Student: The target is MarR, the multiple antibiotic resistance operon transcription repressor from Faecalicoccus.

Target sequence: MENRNAKILIGLSRNVHALHRQTAQLLLKHHITLSQFGVLEVLYSKGDLRIGEVQDKILSSTGTMPTILKNLERRQYIQKMVDPQDKRATKLHLLDKGKDLVEKVLPENLKQIEQYCSHLSEDEKEELIHLLKKLGGK

Starting nanobody, numbered sequentially along the chain: QVQLQESGGGLVQPGGSLRLSCAASGSITKSDIVGWYRQAPGKQREPVAISKPGGSINYAEPVKGRFTISRDNAQNKVYLQMNSLKPEDTAVYYCWLFRYFLGEESWGQGTQVTVSS

Tutor: All the structures and binding effects we discuss are computed predictions, and none has been measured.

Student: What does S31T/Y100L do to the starting nanobody, our first reference?

Tutor: This candidate scores level with it, so the reference stays. In CDR1, Thr31 touches the target's Tyr44 and Leu106 just as serine does. In CDR3, Leu100 takes over the tyrosine's contacts with the target's Leu110 and Ile113. That patch is hydrophobic, which may be why an aliphatic side chain can stand in for a ring.

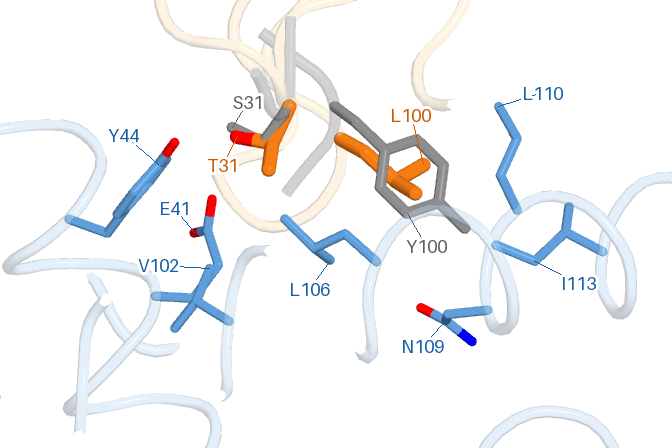
Y100L and S31T near the target's Tyr44, Leu106, Leu110 and Ile113, with old side chains gray, new ones orange and target residues blue. Throughout, dashed lines are the polar contacts of just the one model drawn; the discussion ignores those that don't recur across predictions.

Student: How about S31F/Y100G/F101Y?

Tutor: It is expected to be a weaker binder and is dropped. No reliable pose emerges, so I can only reason from the old contacts. Gly100 has no side chain to cover the target's Leu110 and Ile113, Tyr101 adds a hydroxyl where phenylalanine meets Phe37, Glu41 and Leu106, and Phe31 brings bulk beside Tyr44. Any of these could be responsible.

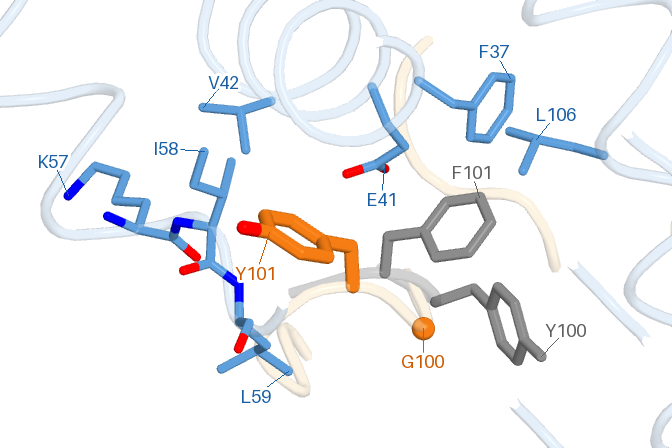
F101Y and Y100G laid onto the earlier design's pose, with the target's Phe37, Glu41 and Leu106 among the residues drawn.

Student: What about T29V in CDR1?

Tutor: No real change is predicted, and Thr29 stays. Valine has nearly the shape of threonine, with a methyl in place of the hydroxyl, and both rest against the target's Tyr44. The hydroxyl seems dispensable there.

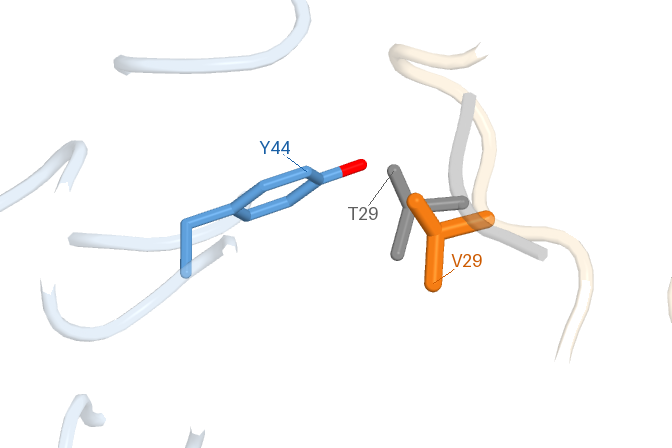
T29V beside the target's Tyr44.

Student: And E104T in CDR3?

Tutor: That swap is expected to hurt, so it is not kept. The binder's Glu104 forms a salt bridge with the target's Lys46, which a short, neutral threonine cannot do. The candidate's placement is uncertain, but losing that charge pair is a likely cause.

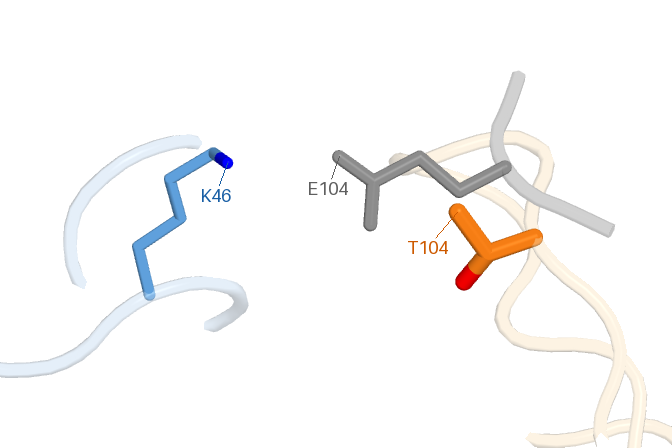
E104T near the target's Lys46.

Student: What happens with G103F, next door?

Tutor: It scores below the reference and is set aside. The binder's Gly103 has no steady contact with the target, and the phenylalanine version has no dependable pose, so contacts don't explain this. Glycine can adopt backbone angles that other residues resist, and CDR3 may rely on that freedom.

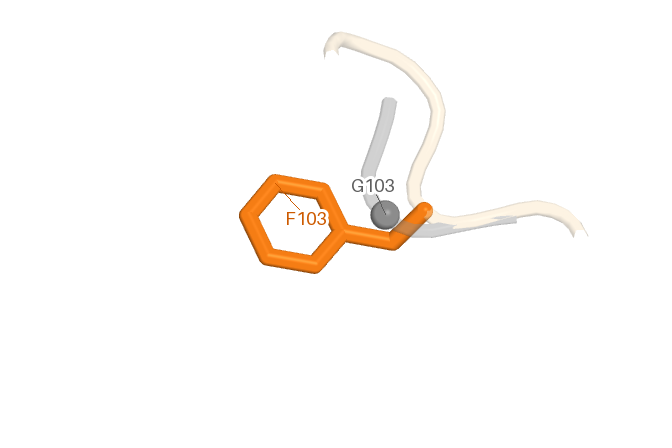
G103F, with no target residue close enough to be drawn.

Student: How does K30R/L102S fare?

Tutor: We expect a weaker binder, and the reference stands. The binder's Lys30 makes a salt bridge with the target's Glu103 and a backbone hydrogen bond to Tyr44, while Leu102 lies against the target's Ser45 and Lys46. Arginine keeps the charge in a different shape, whereas serine gives up most of leucine's nonpolar surface. With two swaps and no trustworthy pose, I can't divide the blame.

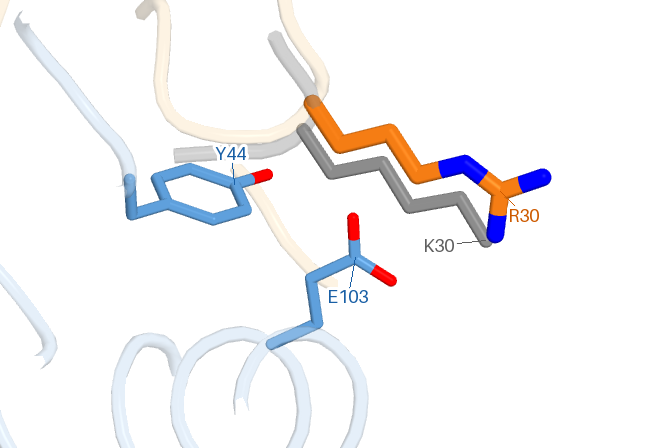
K30R near the target's Tyr44 and Glu103.

Student: What about T29N/F98L/F101W?

Tutor: This is expected to be a stronger binder, and it becomes the reference. Trp101 keeps the phenylalanine's contacts with the target's Phe37, Glu41 and Leu106 and also reaches Thr23 and Leu34. Nearby, the binder's Tyr100 gains a hydrogen bond to the Leu106 backbone, and Leu102 shifts from Ser45 to Glu41.

Student: Is the tryptophan responsible?

Tutor: Plausibly, since its larger ring could fill more of that mostly nonpolar site. Asn29 simply keeps the Tyr44 contact, and neither residue at 98 steadily touches the target. Still, the swaps arrive together, so none can take the credit alone.

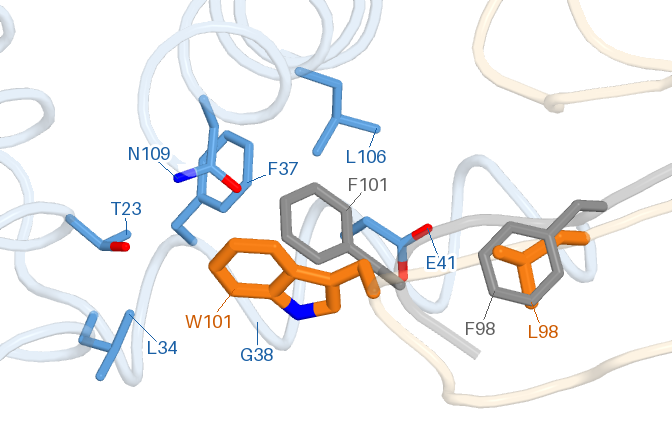
F101W and F98L, with the target's Thr23, Leu34, Phe37, Glu41 and Leu106.

Student: On that new reference, what does N29E/S31V do?

Tutor: It scores about the same and is not adopted. Val31 adds contacts with the target's Glu103 and Pro107, but Glu29, still on Tyr44, puts a negative charge near Glu103. The binder's Trp101 gains a hydrogen bond to Ser45 while leaving Thr23, Leu34 and Phe37. The gains and losses may cancel.

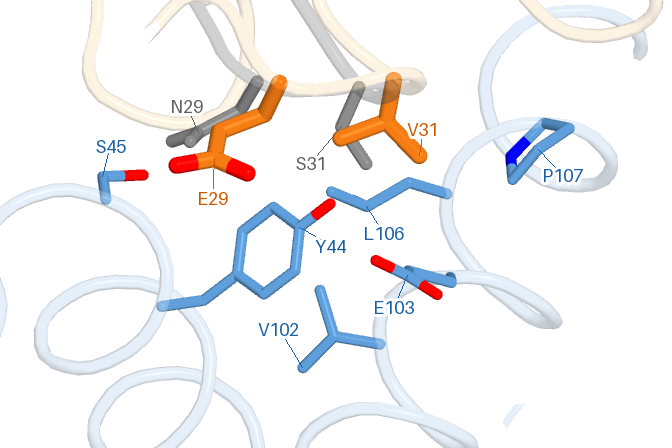
S31V and N29E near the target's Tyr44, Glu103, Leu106 and Pro107.

Student: And N29R/Y100F/L102A?

Tutor: That scores far below the reference and is discarded, with no credible pose to inspect. In the reference, Tyr100 hydrogen-bonds to the target's Asn109 and the Leu106 backbone, and phenylalanine lacks its hydroxyl. Alanine at 102 offers much less surface to Glu41 and Lys46, and arginine puts a long, charged side chain by Tyr44. Their separate costs are unknown.

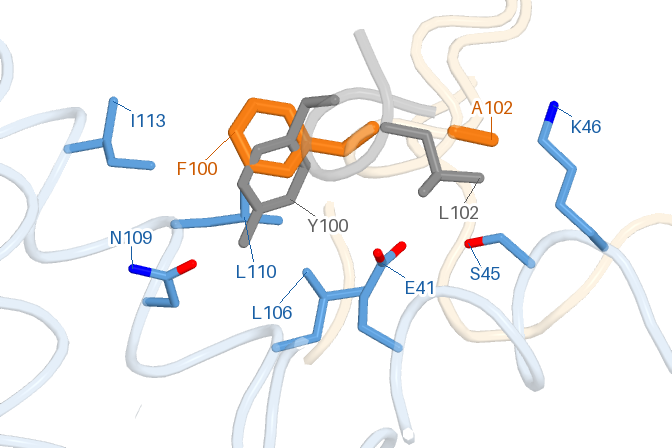
Y100F and L102A, with the target's Glu41, Lys46, Leu106 and Asn109.

Student: What does I33T do in CDR1?

Tutor: It is expected to hurt badly, so Ile33 stays. The isoleucine sits against the target's Leu110, and threonine is smaller and more polar. The new complex can't be modelled with confidence, but this lone swap suggests that position 33 needs a hydrophobic side chain, whether to meet Leu110 or to support the binder's own loops.

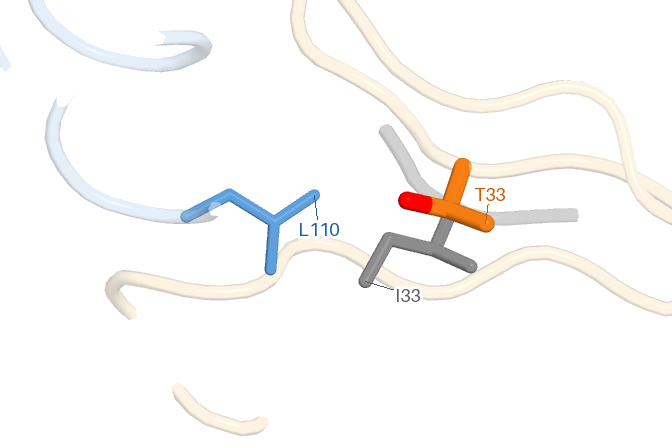
I33T beside the target's Leu110.

Student: How does N29E/Y100R compare?

Tutor: A much weaker binder is expected, and the reference holds. There is no convincing pose, but arginine would bring a charge to the target's hydrophobic Leu110 and Ile113 and could disrupt the tyrosine's hydrogen bonds. Glu29, by Tyr44, was tolerated earlier alongside Val31, so I suspect Arg100 more, though it isn't tried alone.

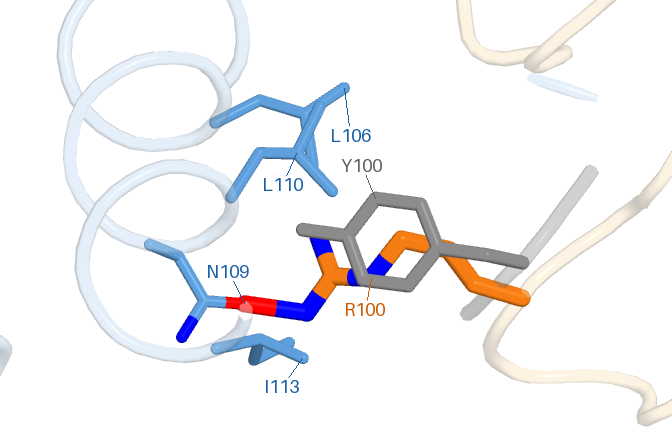
Y100R near the target's Leu106, Asn109, Leu110 and Ile113.

Student: What about K30L?

Tutor: It is expected to make little difference, and Lys30 is retained. In this reference the lysine touches the target's Glu103 without a steady salt bridge. Leucine keeps that contact and makes a backbone hydrogen bond to Tyr44. A positive charge therefore seems optional here.

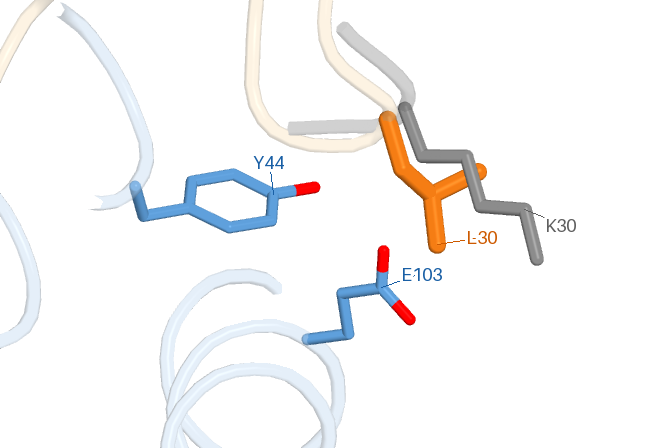
K30L near the target's Tyr44 and Glu103.

Student: And S31M/I33L?

Tutor: The pair is expected to help, and both swaps go into the reference. Met31 retains serine's contacts with the target's Tyr44 and Leu106 and extends to Glu103 and Pro107. Leu33 stays on Leu110, keeping that spot hydrophobic with a different shape. Meanwhile, the binder's Trp101 trades Thr23, Leu34 and Phe37 for a hydrogen bond to Ser45.

Student: Does the longer reach at 31 explain it?

Tutor: Not by itself. Val31 reached the same residues in a candidate that merely drew level. The benefit could come from methionine's fit, from leucine's, or from both.

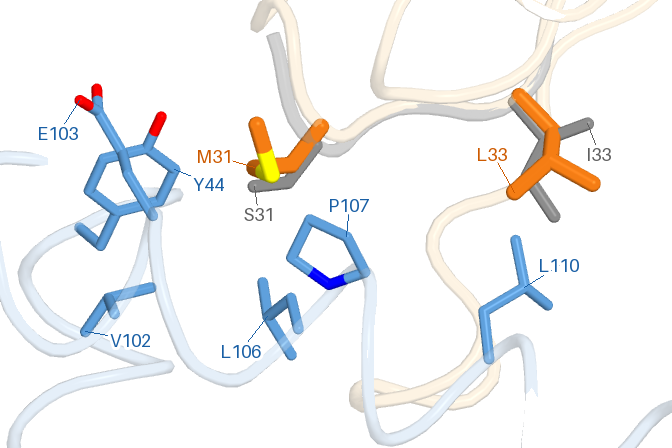
S31M and I33L, with the target's Tyr44, Glu103, Leu106, Pro107 and Leu110.

Student: What happens with D32A, between those two?

Tutor: It scores above the reference and replaces it. Neither aspartate nor alanine has a steady target contact, so the effect looks indirect. The binder's Pro53, in CDR2, now meets the target's Leu106, and Trp101 regains Thr23 and Phe37 while losing its bond to Ser45. Tyr100 lets go of Leu110 and the Leu106 backbone. Removing a charge from CDR1 may let the loops settle differently against this largely nonpolar surface.

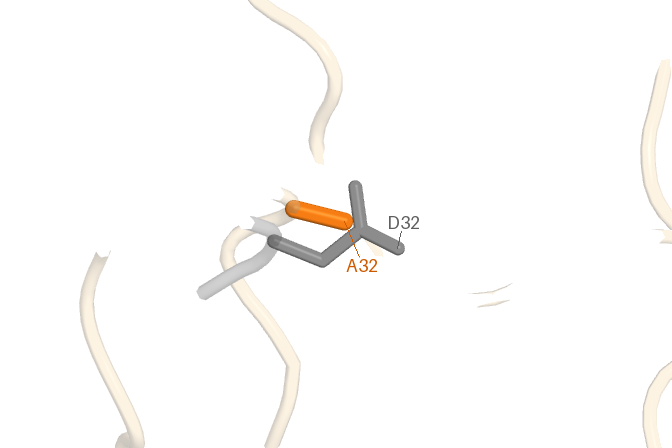
D32A, with no target residue near enough to be drawn.

Student: How about S27R/N29F/E104D?

Tutor: This candidate is expected to be a weaker binder and is not carried forward. Ser27 only grazes the target's Ser45, whereas Arg27 hydrogen-bonds to the Tyr44 backbone. However, Phe29 loses the asparagine's contact with Tyr44, Asp104 loses the salt bridge to Lys46, and Trp101 loses a hydrogen bond to Asn109. Aspartate has the same charge as glutamate but is shorter. Together with E104T, this suggests that position 104 needs reach as well as charge, although the other swaps may contribute.

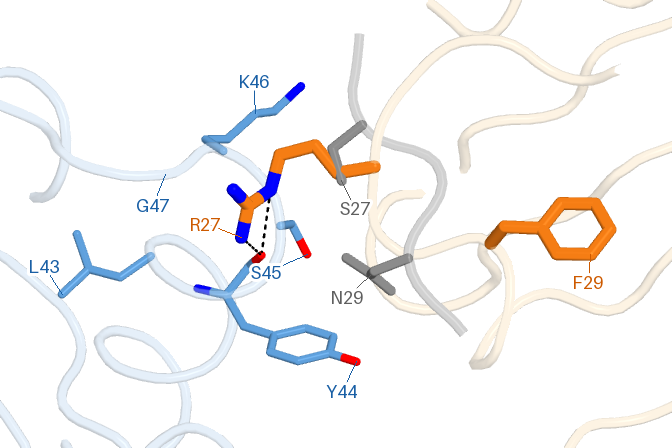
S27R and N29F near the target's Tyr44, Ser45 and Lys46.

Student: What does M31S do, putting the serine back?

Tutor: It scores on a par with the reference, which keeps Met31. Serine gives up the target's Glu103, Leu106 and Pro107, but stays on Tyr44 and hydrogen-bonds to Glu41 and Ser45. Polar bonds apparently make up for the lost packing, so methionine is not essential once Ala32 and Leu33 are present.

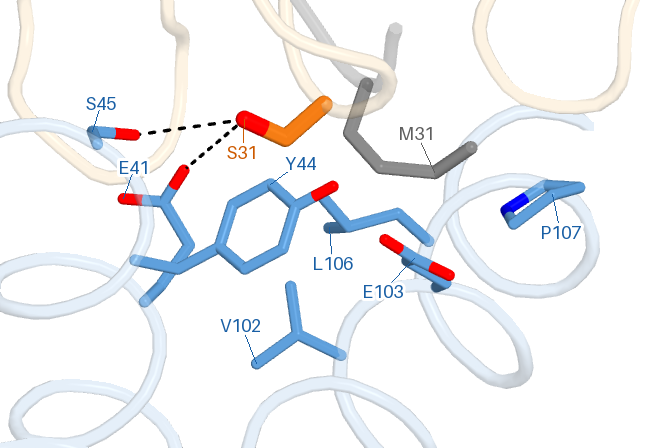
M31S among the target's Glu41, Tyr44, Ser45, Glu103, Leu106 and Pro107.

Student: And I57T/N58D in CDR2?

Tutor: The predicted effect is negligible, and neither swap is kept. Neither original residue has a steady contact with the target. Asp58 brings a negative charge near the target's Glu114, but with no evident penalty, perhaps because it lies at the edge of the interface, where water can screen it.

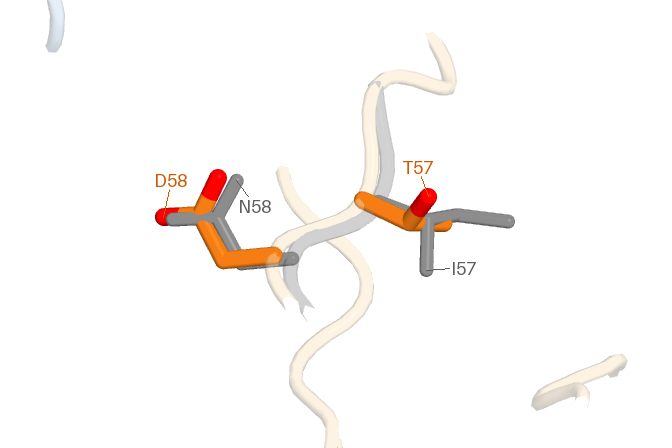
N58D and I57T, with no target residue close enough to be drawn.

Student: What about N29T/L33F?

Tutor: Together they are expected to hurt, so the reference is unchanged. Thr29 still touches the target's Tyr44, and Phe33 still touches Leu110. Yet the binder's Lys52 loses Leu110 and Pro53 loses Leu106 and Pro107, even as Tyr100 picks up Leu106 and Leu110. The bulkier ring may be pushing CDR2 away, though the swap at 29 could share the blame.

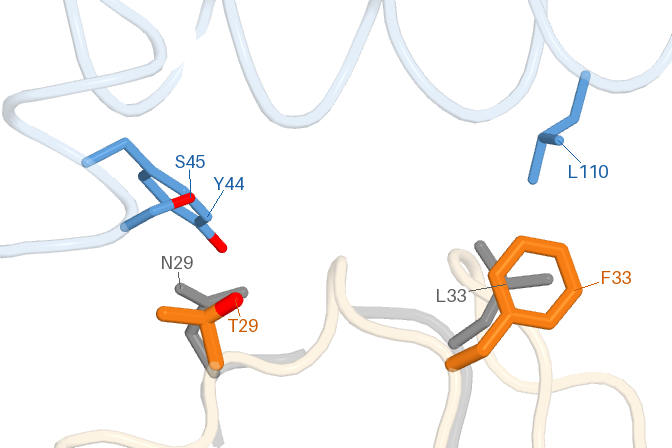
N29T and L33F, with the target's Tyr44, Ser45 and Leu110.

Student: Which design comes out best overall?

Tutor: The one carrying T29N/S31M/D32A/I33L/F98L/F101W. It is expected to be a far stronger binder than the start, and its interface is predicted with confidence.

Final sequence: QVQLQESGGGLVQPGGSLRLSCAASGSINKMALVGWYRQAPGKQREPVAISKPGGSINYAEPVKGRFTISRDNAQNKVYLQMNSLKPEDTAVYYCWLLRYWLGEESWGQGTQVTVSS

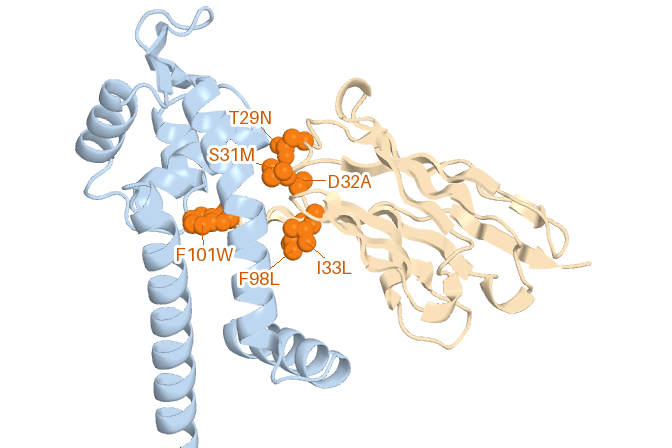
The whole final complex, with the target pale blue, the binder pale orange and the side chains that differ from the start as orange spheres.

Student: So what does this target want from a binder?

Tutor: The predictions favor hydrophobic contact with its helices, flanked by charge pairs. In the best design, the binder's Trp101 lays a large ring against the target's Thr23, Leu34, Phe37, Gly38, Glu41 and Leu106 and hydrogen-bonds to Asn109. Tyr100 also bonds to Asn109 and covers Ile113, although leucine was tolerated there early on. Leu102 meets Val42 and Lys46.

The target's Leu110 appears to want a medium aliphatic side chain, leucine or isoleucine, at binder position 33, with Pro53 alongside. Alanine is favored over aspartate at 32. At the edges, the predictions favor keeping the binder's Glu104 opposite Lys46. Its Lys52 pairs with Glu114, though that is never varied, and its Lys30 pairs with Glu103 but seems replaceable. Positions 29 and 31, by the target's Tyr44, accept several side chains.

Student: And what should a designer avoid?

Tutor: The clearest predicted penalties come from threonine at 33 or 104 and phenylalanine at 103, each tried alone. The combined swaps also argue, less firmly, against glycine or arginine at 100, a small residue at 102, a ring at 33 and the shorter aspartate at 104.